# Reading an antibody interface on SdhE

The target is SdhE, an FAD assembly factor from Alphaproteobacteria, and the sequence here may be just one domain of it. The site is a mostly helical surface near its N-terminus, where tyrosines lie among basic side chains and a helix runs into a loop.

Target sequence: MSFNSLKKTIKYRVSYSGTKETDILYKRYFINQLDKFNQKDLEDIESLLNQFSDNEIYNFLTSKVIIPLEFKRIFNKILNEK

Starting antibody Fv: VH: QVQLKESGPGLVAPSQSLSITCTVSGFSLADYVLHWVRQPPGKGLEWLGVILFTESISYNSALMSRVSISKDNSKSQVFLKMKSLQTDDTAMYYCARDYTDDDYEHANIDYWGQGTSVTVSS VL: QAVVTQESALTTSPGETVTLTCRSSTGAVASRRHINWVQEKPDHLFTGLIGGMSNRLPGVPARFSGSLIGDKAALTITGAQTEDEAIYFCALQTPYPVVFGGGTKLTVL

Structures and binding outcomes alike are computed here, with nothing measured at the bench. Residues are numbered sequentially along each chain, without an antibody numbering scheme. Each mutant is made from, and compared with, the best design so far, called the baseline.

At the start, target Tyr12 sits between the heavy-chain loops and CDR-L3, while target Tyr16 meets CDR-H3, CDR-L1 and CDR-L3. CDR-H2 covers the beginning of the helix and hydrogen-bonds to target Thr9 and Glu46.

## Around target Lys8, Tyr12 and Tyr16

Heavy-chain A30T/D31L lowers predicted affinity. In CDR-H1, Ala30 only grazes target Lys8, whereas Asp31 forms a salt bridge with it. Leucine cannot pair with that charge, a plausible cause, but the swaps come together and the mutant cannot be placed reliably on the target.

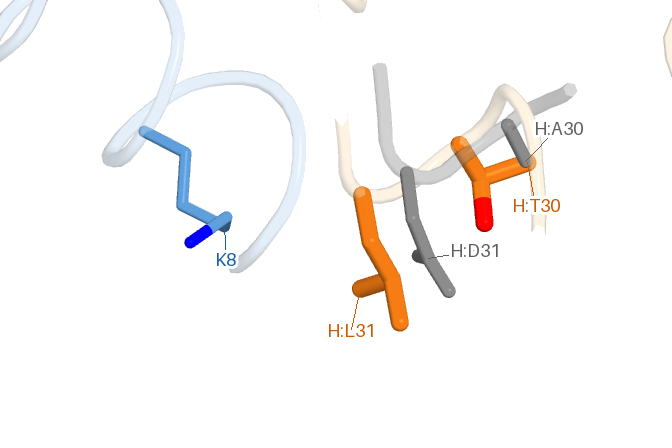
Heavy-chain A30T/D31L beside target Lys8, with old side chains gray, new ones orange and target residues blue. Throughout, dashed lines are the polar contacts of just the one model drawn; the text goes by what most predictions agree on, which may be fewer bonds.

With light-chain Y96E, predicted affinity is again lower. This CDR-L3 tyrosine rests against target Tyr12 and Arg13. Glutamate might seem a natural partner for the arginine, but no dependable binding mode emerges, suggesting that the ring's broad surface is worth more here than a charge.

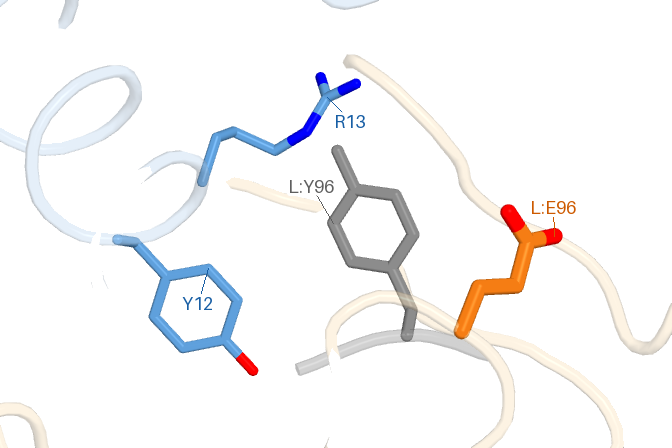
Light-chain Y96E with target Tyr12 and Arg13.

The double mutant heavy-chain D98L/light-chain T94Y also has lower predicted affinity. In CDR-H3, leucine stays against target Tyr12 but lacks the aspartate's hydrogen bond to it. In CDR-L3, tyrosine makes fuller contact with target Tyr16 than threonine does, while heavy-chain His106 and Ala107 lose interactions with that ring. The added packing may not repay the missing hydrogen bonds, though neither swap is isolated.

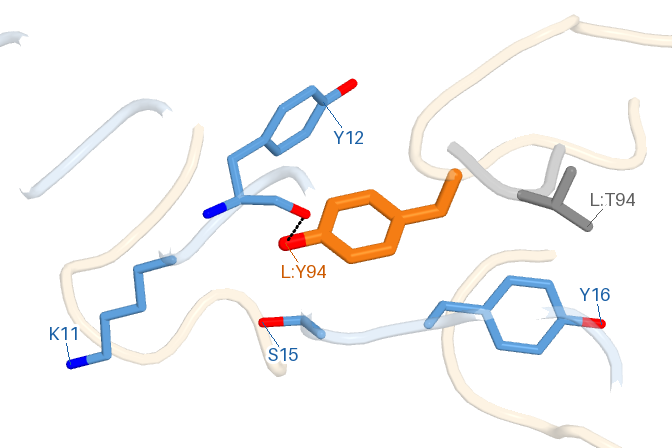
Light-chain T94Y near target Lys11, Tyr12, Ser15 and Tyr16.

Predicted affinity is much lower for light-chain P95V. The CDR-L3 proline lies against target Tyr12 and Tyr16, and the valine mutant has no trustworthy placement. Since valine is also small and nonpolar, proline's restraint on the loop backbone is probably what matters.

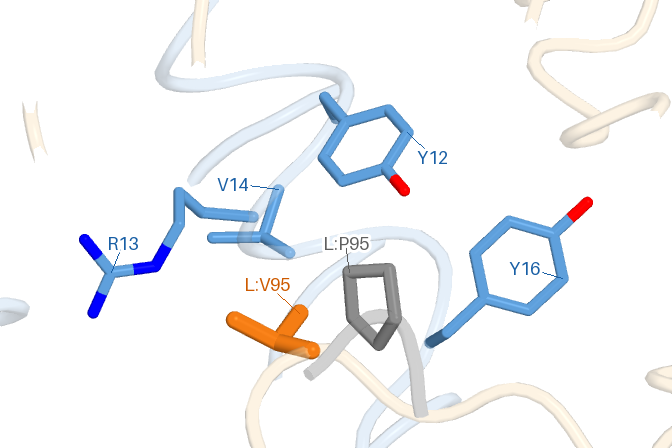
Light-chain P95V with target Tyr12, Arg13, Val14 and Tyr16.

Heavy-chain D31V gives much lower predicted affinity too. It removes the carboxylate that pairs with target Lys8, and the complex becomes too uncertain to read. Together with the earlier leucine mutant, this single swap suggests that the position needs its negative charge.

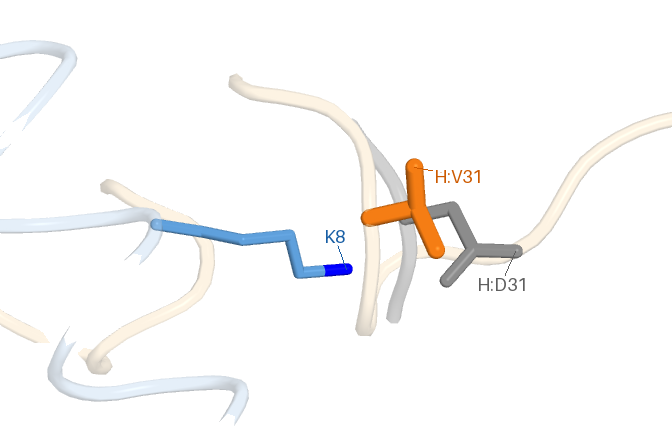
Heavy-chain D31V, laid onto the baseline's pose, beside target Lys8.

## CDR-H3 and CDR-L1 along the helix and loop

Heavy-chain T100F makes predicted affinity higher. The CDR-H3 threonine hardly reaches target Tyr12, but phenylalanine lies across target Lys11, Tyr12 and Ser15. Heavy-chain Asp102 also gains a salt bridge to target Lys11, although heavy-chain His106 and Ala107 give up interactions with target Tyr16. The ring seems to cover helix surface that threonine leaves open. This mutant becomes the baseline.

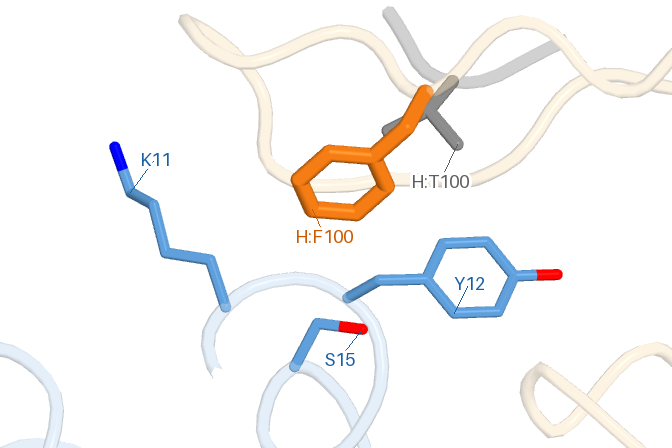
Heavy-chain T100F with target Lys11, Tyr12 and Ser15.

Predicted affinity is higher still with heavy-chain D102E/light-chain R33H. The longer CDR-H3 acid keeps the salt bridge to target Lys11 and now lies along both that residue and target Lys8. In CDR-L1, arginine's hydrogen bond to the target Ser15 backbone gives way to histidine contacting and hydrogen-bonding target Tyr16. Next door, light-chain Arg32 gains contact with target Thr19 and Lys20 and a salt bridge to target Asp23. Either swap could be responsible, and both pass into the new baseline.

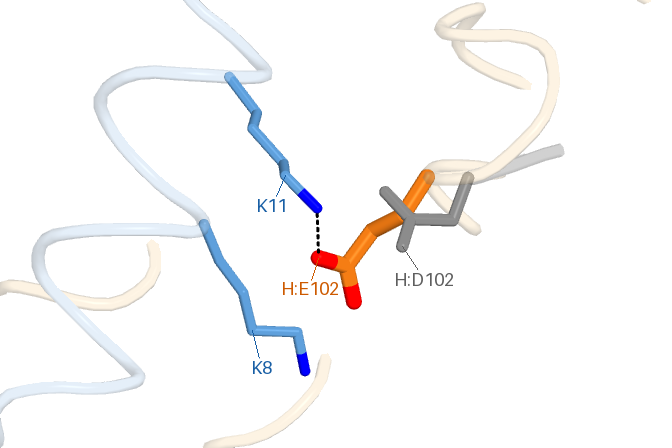
Heavy-chain D102E with target Lys8 and Lys11.

## The flanks of the interface

Heavy-chain F53H/light-chain R32K leaves predicted affinity far lower. The CDR-H2 phenylalanine spans target Ser5, Lys8, Thr9 and Tyr12. The CDR-L1 arginine lies against target Tyr16, Thr19 and Lys20, hydrogen-bonds to the target backbone at Ser17 and Gly18, and pairs with target Asp23. Histidine is smaller and more polar than phenylalanine, and lysine lacks arginine's spread of hydrogen-bond donors. Either could hurt, and the mutant yields no reliable structure to inspect.

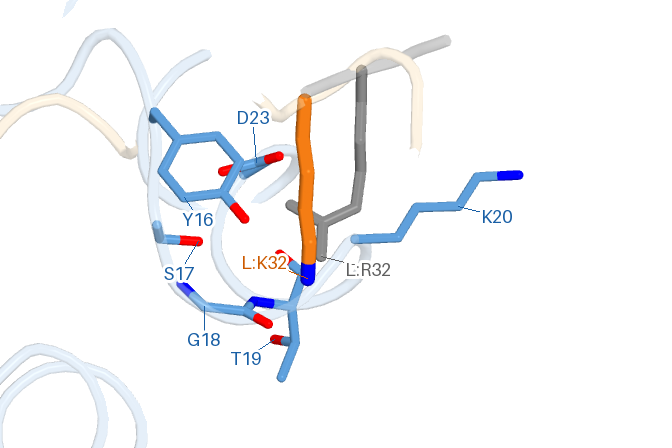
Light-chain R32K, laid onto the baseline's pose, with target Tyr16 through Lys20 and Asp23.

For light-chain M53T, predicted affinity comes out lower. Neither side chain at this CDR-L2 position touches the target consistently, so the contacts do not explain the result.

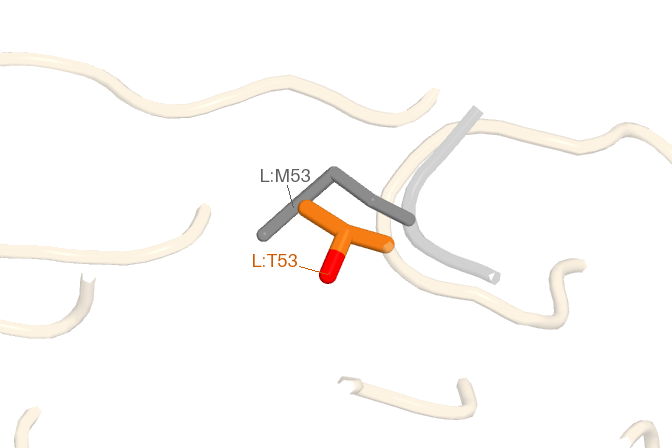
Light-chain M53T, with no target residue near enough to draw.

## CDR-H3 and CDR-L3 around target Tyr12

Heavy-chain A107R leaves predicted affinity essentially unchanged. Arginine keeps alanine's contact with target Tyr12 and adds hydrogen bonds to that residue's backbone and to target Ser15, while light-chain Pro95 picks up target Ser17. However, light-chain Pro95 and Tyr96 come away from target Tyr12, and the baseline's salt bridge between heavy-chain Glu105 and target Lys27 disappears. Gains and losses appear to cancel, and the swap is not kept.

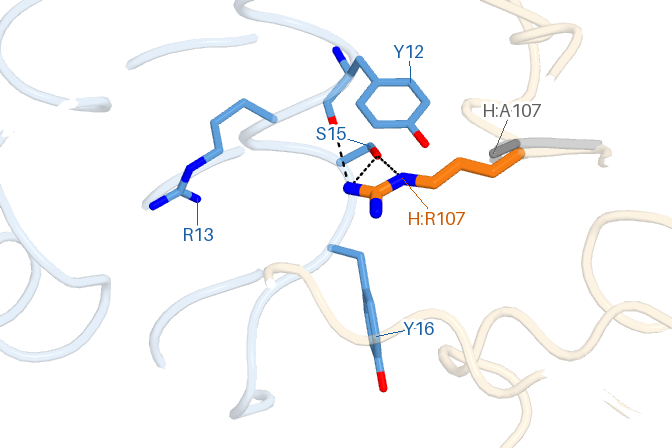
Heavy-chain A107R with target Tyr12, Arg13, Ser15 and Tyr16.

The combination heavy-chain D98E/A107R lowers predicted affinity. The arginine brings much the same trade as before, and glutamate, like aspartate, touches and hydrogen-bonds target Tyr12. Since A107R alone is neutral, suspicion falls on the longer acid.

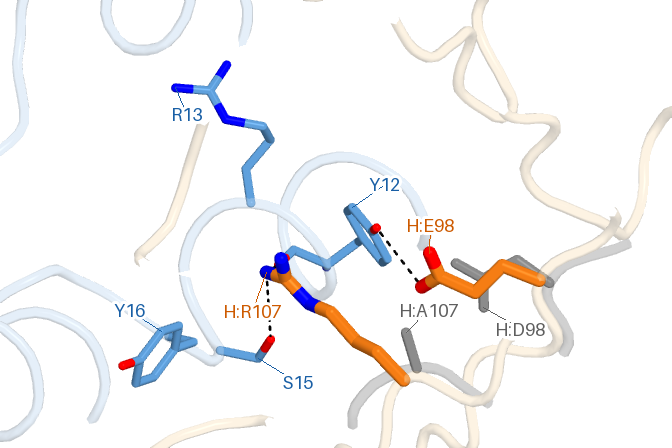
Heavy-chain D98E/A107R with target Tyr12, Arg13, Ser15 and Tyr16.

On its own, heavy-chain D98E gives far lower predicted affinity. Its interactions with target Tyr12 survive, and light-chain Gln93 gains contact with target Tyr16. Yet heavy-chain Phe53 loses target Ser5, and heavy-chain Glu105 loses target Lys27. Accommodating an extra methylene may shift how the antibody sits. The penalty is milder alongside A107R, for reasons the contacts leave unclear.

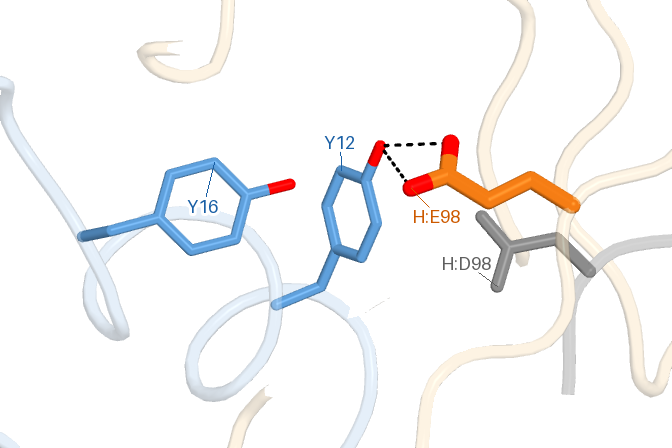
Heavy-chain D98E with target Tyr12 and Tyr16.

Predicted affinity is lower with light-chain Q93E. Both side chains merely brush target Tyr12 and Tyr16, but light-chain Tyr96 loses its contact with target Arg13. The new charge may unsettle CDR-L3.

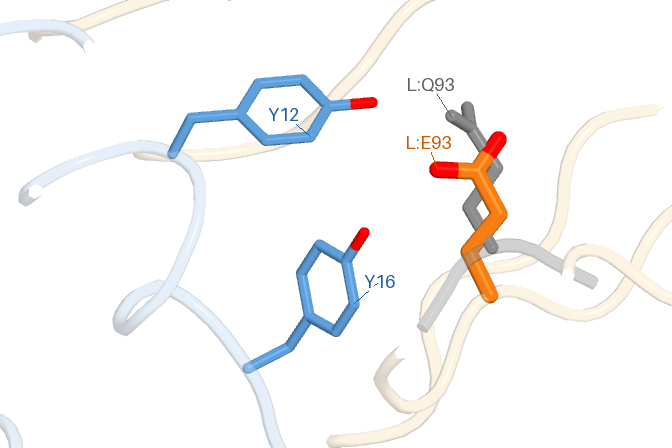
Light-chain Q93E near target Tyr12 and Tyr16.

Heavy-chain F100L likewise lowers predicted affinity. Leucine still meets target Lys11 and Tyr12 but falls short of target Ser15. Heavy-chain Glu102 also loses target Lys8, and the salt bridge from heavy-chain Glu105 to target Lys27 goes. Taken with the original threonine, this suggests that the position benefits from a large, flat ring.

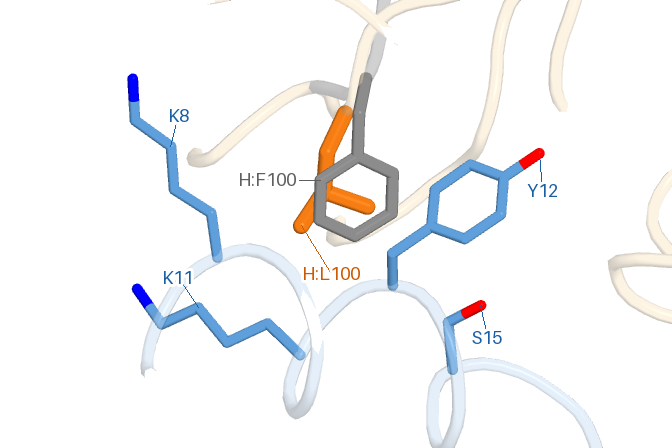
Heavy-chain F100L with target Lys8, Lys11, Tyr12 and Ser15.

## CDR-H2 and CDR-L1

With heavy-chain F53I, predicted affinity is much lower. The original ring covers target Ser5, Lys8, Thr9 and Tyr12, and the isoleucine mutant finds no convincing bound position. Hydrophobicity alone seems insufficient. Phenylalanine's breadth probably matters, which would also fit the mutant carrying the smaller histidine.

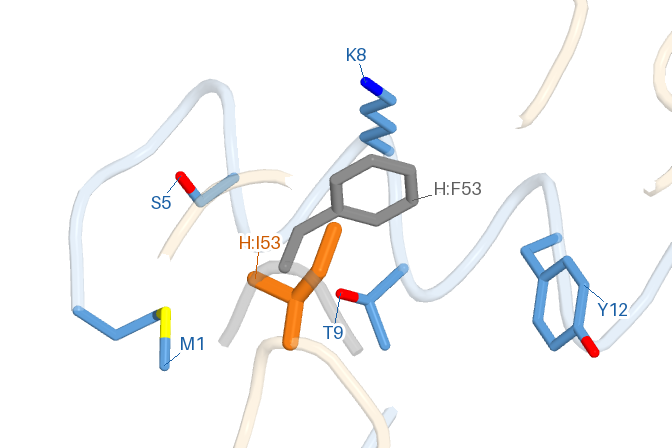
Heavy-chain F53I with target Met1, Ser5, Lys8, Thr9 and Tyr12.

Light-chain H34Y results in lower predicted affinity. Tyrosine preserves histidine's contacts with target Ser15 and Tyr16 and adds a hydrogen bond to that serine's backbone. Light-chain Gln93 also gains a hydrogen bond to target Tyr12. These contacts do not account for the decline.

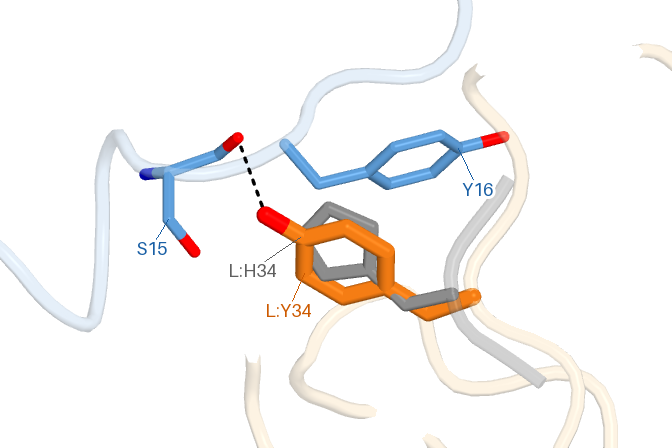
Light-chain H34Y with target Ser15 and Tyr16.

Predicted affinity stays about level for heavy-chain L52Y. Tyrosine retains leucine's contacts with target Thr9 and Tyr12 and extends to target Arg13. New backbone hydrogen bonds link heavy-chain Phe53 with target Thr9 and light-chain Gln93 with target Tyr16. In exchange, light-chain Pro95 and Tyr96 leave target Tyr12, and light-chain Arg32 loses its bond to target Gly18. It looks like an even trade, and the baseline keeps leucine.

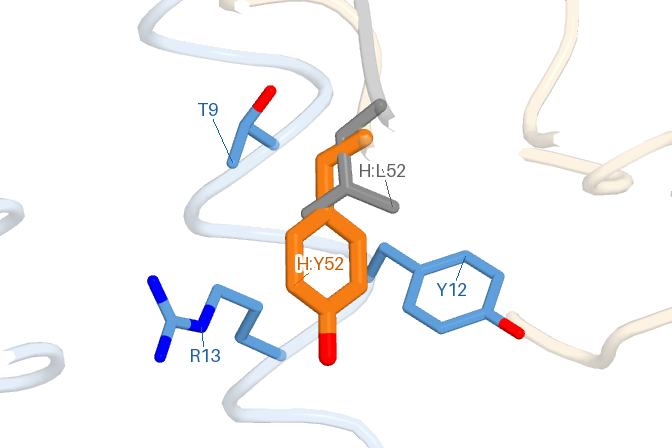
Heavy-chain L52Y with target Thr9, Tyr12 and Arg13.

## The interface as a whole

The best design carries heavy-chain T100F/D102E and light-chain R33H. Its predicted affinity is much higher than that of the starting antibody, though confidence in the modelled interface is only moderate.

Final sequence: VH: QVQLKESGPGLVAPSQSLSITCTVSGFSLADYVLHWVRQPPGKGLEWLGVILFTESISYNSALMSRVSISKDNSKSQVFLKMKSLQTDDTAMYYCARDYFDEDYEHANIDYWGQGTSVTVSS VL: QAVVTQESALTTSPGETVTLTCRSSTGAVASRHHINWVQEKPDHLFTGLIGGMSNRLPGVPARFSGSLIGDKAALTITGAQTEDEAIYFCALQTPYPVVFGGGTKLTVL

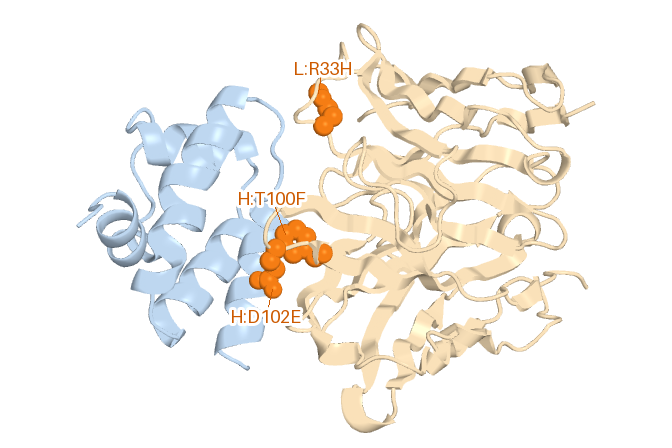
The final complex, with the target pale blue, the antibody pale orange and side chains that differ from the start as orange spheres.

The predictions favor a binder that surrounds target Tyr12 and Tyr16 with closely fitting side chains. On the heavy chain, that means broad rings at Phe53 and Phe100 against the helix, and a short acid, Asp98, hydrogen-bonded to target Tyr12. On the light chain, it means rigid Pro95 and aromatic Tyr96 against target Tyr12 and Arg13, with compact His33 and His34 beside target Tyr16.

Around that core, the favored design matches charges. Heavy-chain Asp31, Glu102 and Glu105 pair with target Lys8, Lys11 and Lys27 respectively, while light-chain Arg32 holds the target's loop and Asp23. Heavy-chain Thr54 hydrogen-bonds to target Thr9 and Glu46, although no mutant tests it.

The predictions argue against making heavy-chain Asp31 nonpolar, lengthening heavy-chain Asp98, replacing the packing rings with aliphatic side chains, enlarging light-chain His34, or putting acids at light-chain positions 93 and 96. Larger residues are tolerated at heavy-chain positions 52 and 107, but their added contacts come as CDR-L3 loses its hold on target Tyr12, and predicted affinity is no higher.